# Mutating an antibody Fv against ribosomal protein L14e

The target was 50S ribosomal protein L14e: MLEPGRVVLKIAGREAGKYAVIVDTVKDNFVLITGPKSITGVKRRKCNIDHIEPTEHKFDVKQDVDDSSLENIWKSSGLIEKLEIKVPIKREFKKKEPVEKKKK

The starting Fv, numbered sequentially along each chain: VH: QITLKESGPTLVKPTQTLTLTCSFSGFSTKEFGINVGWIRQPPGKALEWLALIYNKGGDDHTTSLKTRLTISKDTSKNQVVLTMTNMDPVDTATYYCARYRFNFSSSTYIIDIWGQGTTVTVSS VL: ELVLTQPPSVSAAPGQKVTISCSGSSSNFDVFYISWYQQLPGTAPKLLIYDNNKRASGIPDRFSGSKSGTSATLGITGLQTGDEADYYCGTWDVSLNVYVFGGGTELTVL

Folding the sequences together gives this model.
């Protein structure tokens, strides 16, 4: 089911093979997804539902949950290891980050 | 069937480093969302959360003690180790290890099983 | 950081009911899932309630939990002398990835 909190696999485009989380539904055949980028490499963006495949995993999150909360949930859930997600190399520690953006 | 047991010194001197080991059985921290962490309780006082180590080996600590705490695990031995530097008499407490279970229906941790605790006294 | 506040003590007679409150300092309290722990004298804590209102395995139904507004409540009916203990609320704060306990409530059964 394509709903907020659902972990999905990208099956088309540059990010094919990467996981993401649905954070909102958009009209017609689109959803808003994020990896977030720091975990799965997928940026927050609108995505056509034909380019994703739902997994059995779903987080309990409110609509439009922010990326930092999702980072924490991914870390806590153990799914990074279960799904063998290759976390992007940090250059680094983008600690979050009040006014100063951590560099890449 | 599921057990956790704390071990380590019961008496340390001020400035020394405390190392406590949690040995557990009946579950594995290889299971996703199943982790071990530490809580302490000074005599007659409230519970104070200390640290948690995740499946991937990342960790989080209580903010006030972050620079003094290190937590690690050996999954093959079913052990989690807490190290606390620069001990002080105010750190006298019973130290518990406990199992933290990630609950997907709430996306949160639940502390579902506790060890018996080990009392550590910090005194000259 | 979230602070959970509990009354220091409550008391009631055997057979009566009692409630123990847990008040959150955050206006976002409704996003937190509250657990309740019982600590009998000289023992380790034991999970009673999780996810605000779900009983842990083996916990009798005279223990109940609820959450509304900025407060959560543990209810105990049919009080027994064996219920004399300290009771703690707690929650995982996913925004900071820390666990937070309340200050504890000493229940005396007189």
């Amino acid at each position: 089911m394509l709903e907020p909190g659902r972990v999905v696999l990208k099956i088309a485009g540059r990010e094919a093979g990467k996981y993401a989380v649905i954070v909102d539904t958009v009209k017609d055949n689109f959803v808003l997804i994020t990896g977030p980028k720091s975990i799965t490499g997928v940026k927050r963006r609108k995505c056509n539902i034909d380019h994703i495949e739902p997994t059995e995993h779903k987080f309990d999150v409110k609509q439009d949950v922010d990326d930092s909360s999702l980072e924490n949930i991914w870390k806590s859930s153990g799914l990074i290891e279960k799904l063998e997600i290759k976390v992007p190399i940090k250059r680094e520690f983008k600690k979050k980050e009040p006014v100063e953006k951590k560099k890449k | 069937q599921i057990t956790l047991k704390e071990s380590g010194p019961t008496l340390v001197k001020p400035t020394q480093t405390l190392t406590l080991t949690c040995s557990f059985s009946g579950f594995s921290t290889k299971e996703f969302g199943i982790n071990v962490g530490w809580i302490r309780q000074p005599p007659g006082k409230a519970l104070e959360w200390l640290a948690l180590i995740y499946n991937k080996g990342g960790d989080d600590h209580t903010t006030s003690l972050k620079t003094r705490l290190t937590i690690s695990k050996d999954t093959s031995k079913n052990q989690v180790v807490l190290t606390m530097t620069n001990m002080d008499p105010v750190d006298t407490a019973t130290y518990y290890c406990a199992r933290y279970r990630f609950n997907f229906s709430s996306s949160t941790y639940i502390i579902d099983i506790w060890g018996q605790g080990t009392t550590v006294t910090v005194s000259s | 950081e979230l602070v959970l506040t509990q009354p220091p003590s409550v008391s009631a007679a055997p057979g009566q009911k009692v409630t123990i409150s847990c008040s959150g300092s955050s206006s976002n309290f409704d996003v937190f899932y509250i657990s309740w722990y019982q600590q009998l004298p000289g023992t380790a804590p034991k999970l009673l309630i999780y996810d605000n209102n779900k009983r842990a395995s083996g916990i009798p139904d005279r223990f109940s939990g609820s959450k509304s507004g900025t407060s959560a409540t543990l209810g105990i009916t049919g009080l027994q002398t064996g219920d004399e203990a300290d009771y703690y609320c707690g929650t995982w704060d996913v925004s900071l990835n820390v666990y937070v306990f309340g200050g504890g409530t000493e229940l005396t059964v007189l």

Every structure and outcome here was predicted by computer, and none was measured in an assay.

## 1. Heavy G58->K

For the heavy G58->K mutant, predicted affinity declined. This CDR-H2 glycine had no lasting contact with the target, and with lysine the Fv could not be placed reliably. Repulsion from nearby target K75 was one possibility, though no contact established it. The starting design remained the incumbent.

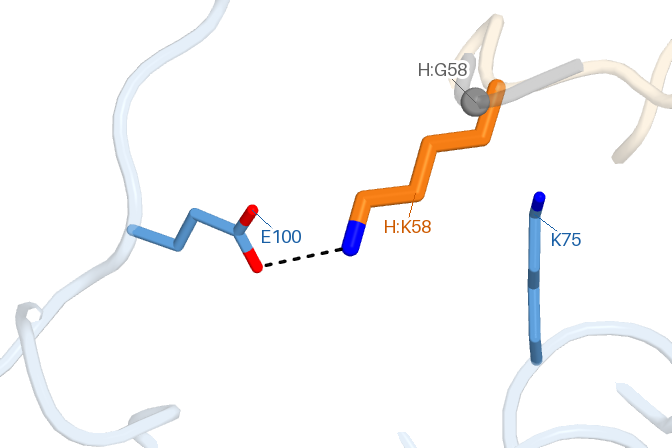
Heavy G58->K, with the old residue in gray, the new one in orange and target K75 and E100 in blue. Only one of the repeated predictions is pictured each time, with dashes for its possible hydrogen bonds; some don't hold up in repeat predictions, and the text doesn't count them.

## 2. Light N28->E

The light N28->E mutant was predicted to perform far worse than the incumbent. The asparagine, in CDR-L1, had no steady partner on the target, and the glutamate version gave no trustworthy binding arrangement. The contacts left this large loss unexplained, and asparagine stayed.

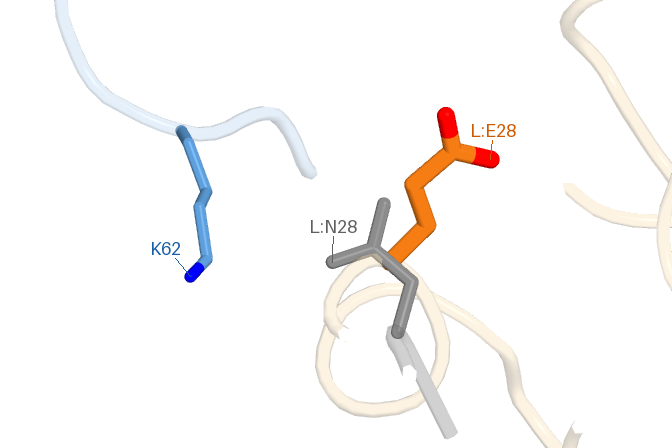
Light N28->E, shown with target K62.

## 3. Heavy G33->A

With heavy G33->A, the modelled Fv appeared to bind far less tightly. The CDR-H1 glycine had formed a backbone-to-backbone hydrogen bond with target S77, whereas the mutant found no convincing fit. Where backbones approach so closely, even an added methyl group may have been too much. Glycine was retained.

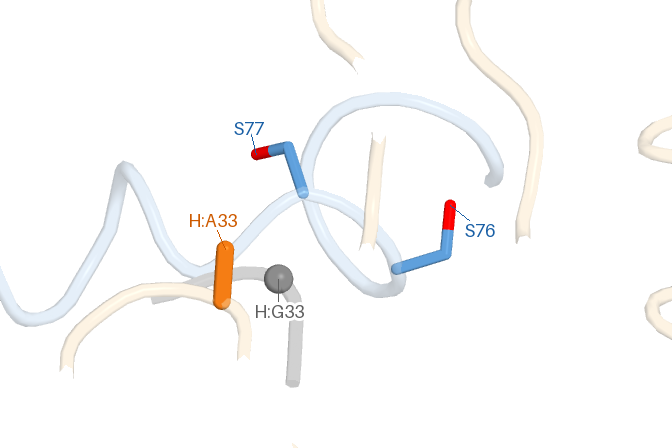
Heavy G33->A, shown with target S76 and S77.

## 4. Heavy Y109->L

Predicted affinity improved for heavy Y109->L, which became the incumbent. The CDR-H3 tyrosine had rested against target S76 and hydrogen-bonded to its backbone. Leucine kept only the packing, while heavy F102 gained contact with target F59 and I73.

That extra hydrophobic burial may have outweighed the losses, which also included the hydrogen bonds from heavy G33 to target S77 and heavy K56 to target E81, and heavy F104's contact with target S77.

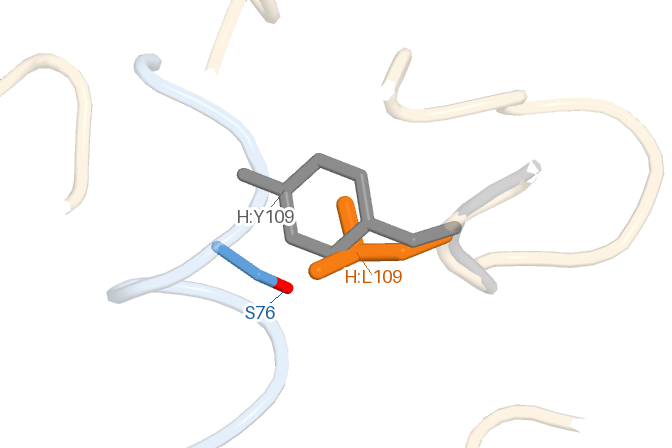
Heavy Y109->L, shown with target S76.

## 5. Heavy S107->E

In the predictions, heavy S107->E performed far worse than the incumbent. The CDR-H3 serine had nestled against target D60 and I73, hydrogen-bonding to the D60 backbone. Glutamate left the complex without a dependable structure, probably because it was too long for that niche, and it was dropped.

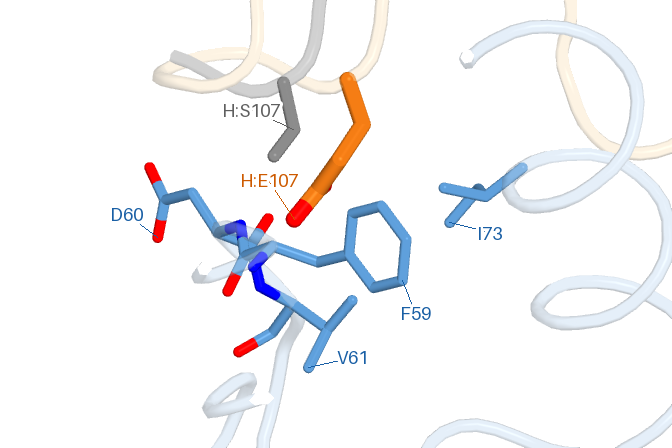
Heavy S107->E, shown with target F59, D60, V61 and I73.

## 6. Light Y33->K

With light Y33->K, the Fv was predicted to bind about as tightly as before. The CDR-L1 tyrosine's hydrogen bond to target D60 became a salt bridge, suggesting that either partner suited the carboxylate. Heavy F104 regained contact with target S77, while light S95 lost its backbone hydrogen bond to target N72. The incumbent stood.

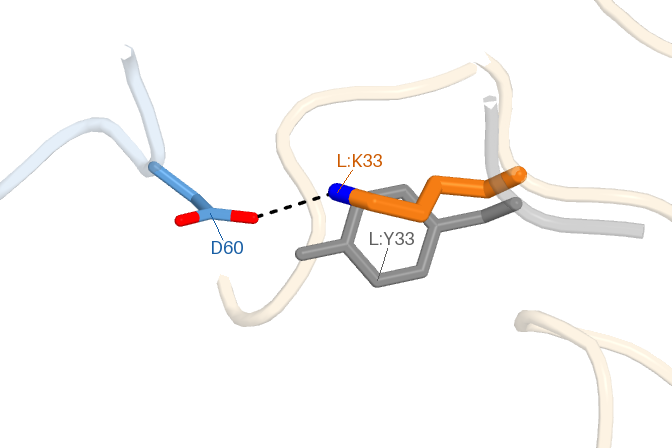
Light Y33->K, shown with target D60.

## 7. Heavy S107->N

For heavy S107->N, computed affinity fell steeply. Serine's hydrogen bond to the target D60 backbone and its fit against I73 gave way to an uncertain complex. Since neutral asparagine fared badly just as glutamate had, size or geometry seemed a likelier cause than charge. Serine stayed.

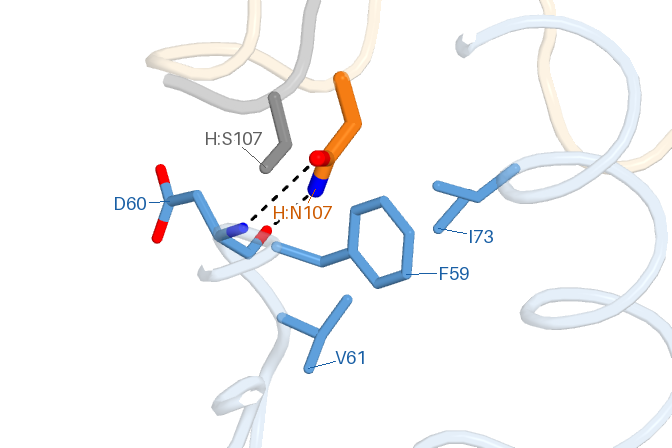
Heavy S107->N, shown with target F59, D60, V61 and I73.

## 8. Heavy K56->L

The heavy K56->L mutant was predicted to perform on par with the incumbent. The CDR-H2 lysine had leaned on target I80, and leucine touched both I80 and E81, plausibly standing in for lysine's hydrocarbon stem. Elsewhere, light D30 and V31 lost their salt bridge and packing with target K62, and light S95 its hydrogen bond to target N72. Leucine was not adopted.

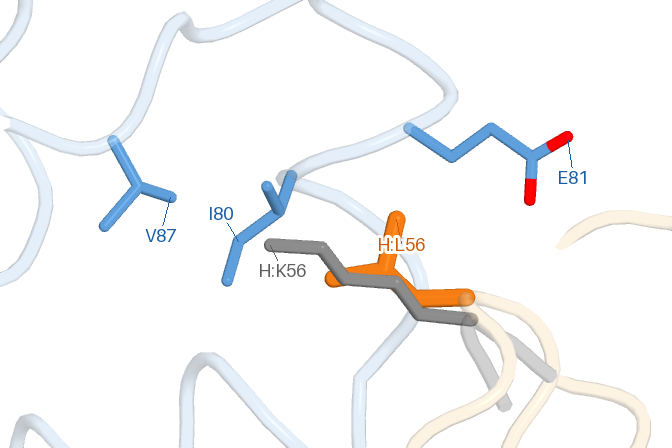
Heavy K56->L, shown with target I80, E81 and V87.

## 9. Light V94->G

With light V94->G, modelled binding was far weaker. The CDR-L3 valine had lain against N72 and I73 on a target helix, with a backbone hydrogen bond to N72. The glycine mutant had no well-defined placement. Removing the branched side chain likely cost packing and loosened the loop, and valine was kept.

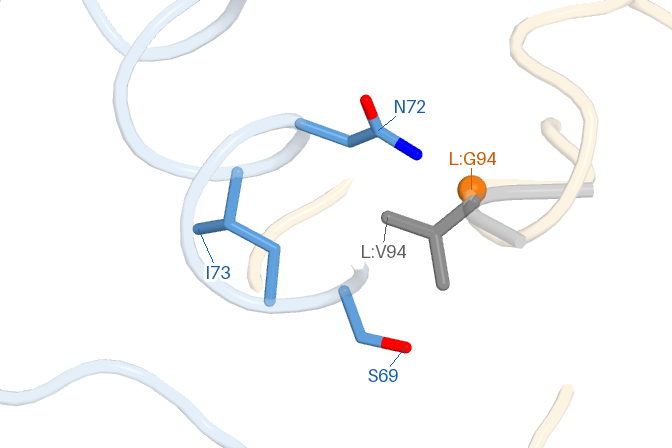
Light V94->G, shown with target S69, N72 and I73.

## 10. Heavy F102->L

Predicted affinity dropped sharply for heavy F102->L. This CDR-H3 phenylalanine had spanned target F59, I73, S76 and S77, bridging a strand and a helix. With leucine, no reliable complex emerged. Hydrophobicity alone apparently could not replace the ring's reach and flat face, and the incumbent was unchanged.

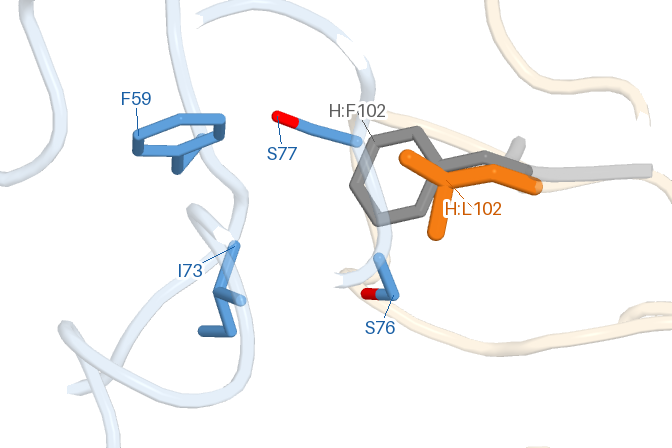
Heavy F102->L laid onto the earlier design's pose, with target F59, I73, S76 and S77.

## 11. Heavy N35->H

Heavy N35->H performed far better than the incumbent in the predictions and replaced it. The CDR-H1 asparagine had only grazed target S76. Histidine pressed against that residue and hydrogen-bonded to its backbone, suggesting that the larger ring closed a gap. The Fv also shifted: heavy F32 traded target L79 for E81, and heavy D59 lost its backbone hydrogen bond to target K75.

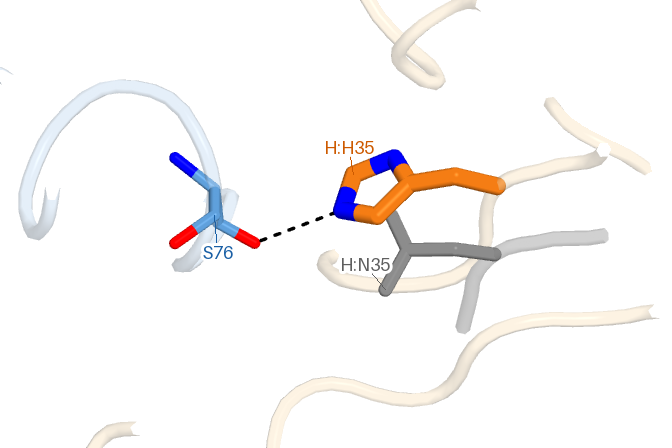
Heavy N35->H, shown with target S76.

## 12. Heavy S106->P

With heavy S106->P, the Fv was predicted to bind far less tightly. Both residues merely brushed target D60, but the binding arrangement moved. Heavy F104 and S105 gained hydrogen bonds to target D60, which lost its bond to light Y33 and its packing with heavy S107. Heavy F32 swung from target E81 back to L79. Proline's rigidity may have reshaped CDR-H3 unfavorably, and the mutation was discarded.

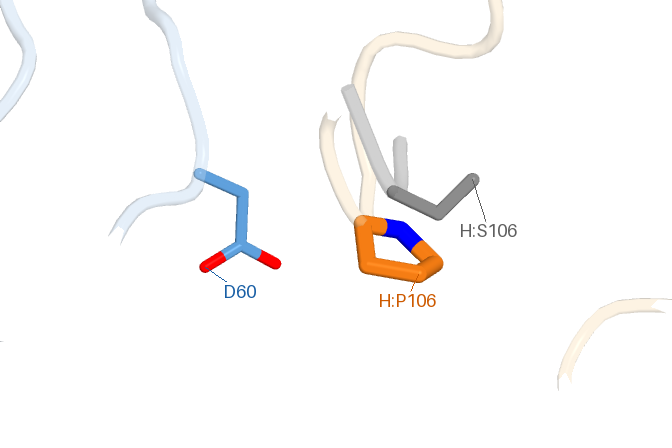
Heavy S106->P, shown with target D60.

## 13. Light N97->G

For light N97->G, predicted affinity improved, making it the incumbent. The CDR-L3 asparagine had hydrogen-bonded to and sat against target N72, which glycine hardly reached. Light V94 also lost its packing there, but light W92 gained contact with target N72 and I73, and heavy N55 with target E81. Removing the side chain perhaps let the tryptophan settle onto the helix.

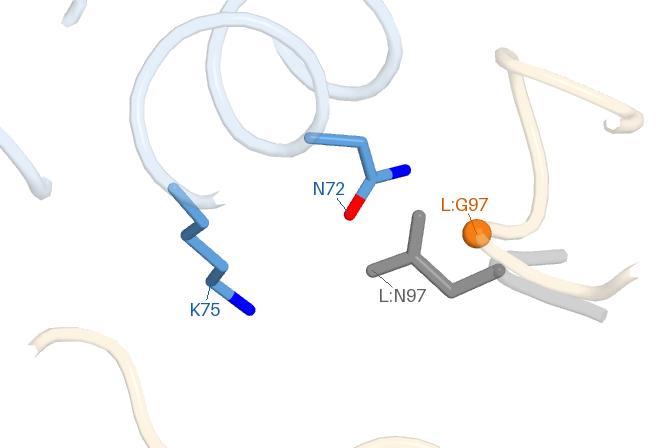
Light N97->G, shown with target N72 and K75.

## 14. Heavy G58->W

The heavy G58->W mutant was computed to perform about as well as the incumbent. Where glycine had made no lasting contact, tryptophan reached target K75, I80 and V87. However, heavy K56 lost its hold on target I80, which may have offset the gain. Glycine remained.

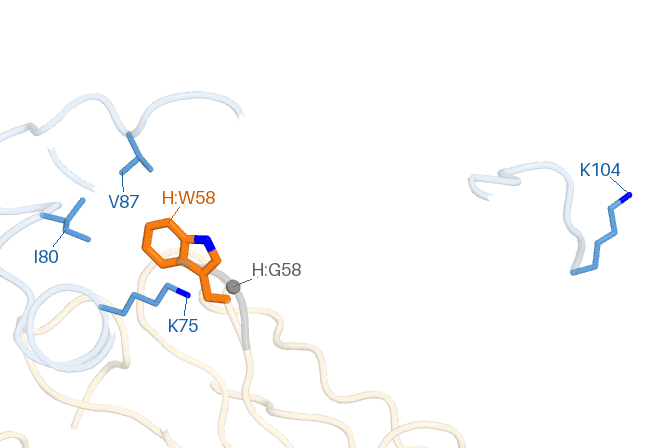
Heavy G58->W, shown with target K75, I80, V87 and K104.

## 15. Heavy F32->P

With heavy F32->P, the modelled Fv appeared to bind about as tightly as the incumbent. The CDR-H1 phenylalanine had covered target G78, E81 and K82, while proline only skimmed S77 and G78. The ring may have contributed little on this largely polar patch. The mutation was not carried forward.

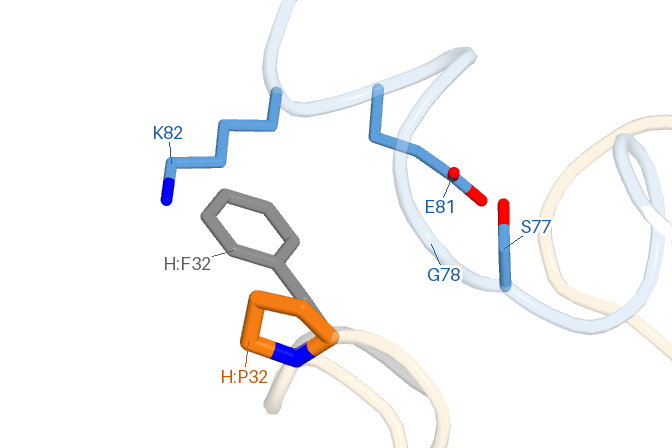
Heavy F32->P, shown with target S77, G78, E81 and K82.

## What the target wanted

The best design combined heavy N35->H/Y109->L with light N97->G and was predicted to bind far better than the start: VH: QITLKESGPTLVKPTQTLTLTCSFSGFSTKEFGIHVGWIRQPPGKALEWLALIYNKGGDDHTTSLKTRLTISKDTSKNQVVLTMTNMDPVDTATYYCARYRFNFSSSTLIIDIWGQGTTVTVSS VL: ELVLTQPPSVSAAPGQKVTISCSGSSSNFDVFYISWYQQLPGTAPKLLIYDNNKRASGIPDRFSGSKSGTSATLGITGLQTGDEADYYCGTWDVSLGVYVFGGGTELTVL

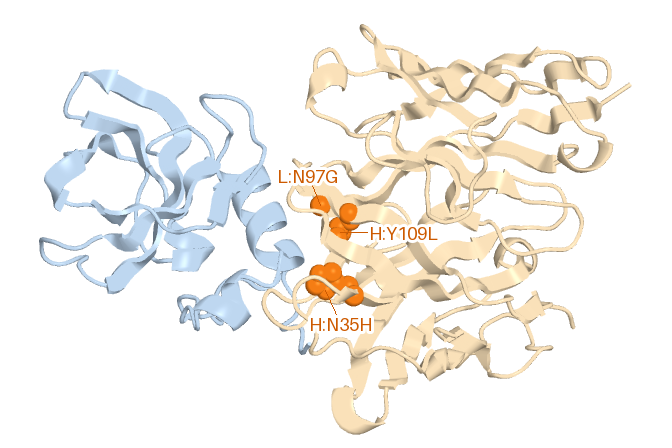
The final complex, with the target in pale blue, the Fv in pale orange and side chains that differ from the start as orange spheres.

The predictions favored a close fit around target S76, with histidine at heavy 35 bonding to its backbone and leucine at heavy 109 alongside. Around target F59 and I73, they preferred an aromatic ring at heavy 102 and valine over glycine at light 94, while glycine at light 97 seemed to make room for light W92. Target D60 was best served by a small serine at heavy 107, with either tyrosine or lysine at light 33.

The predictions disfavored enlarging heavy G33 or S107, shrinking heavy F102 or light V94, and putting proline at heavy 106. Lysine at heavy 58 and glutamate at light 28 also hurt, for less clear reasons. Leucine at heavy 56, tryptophan at heavy 58 and proline at heavy 32 were tolerated, but offered no predicted gain.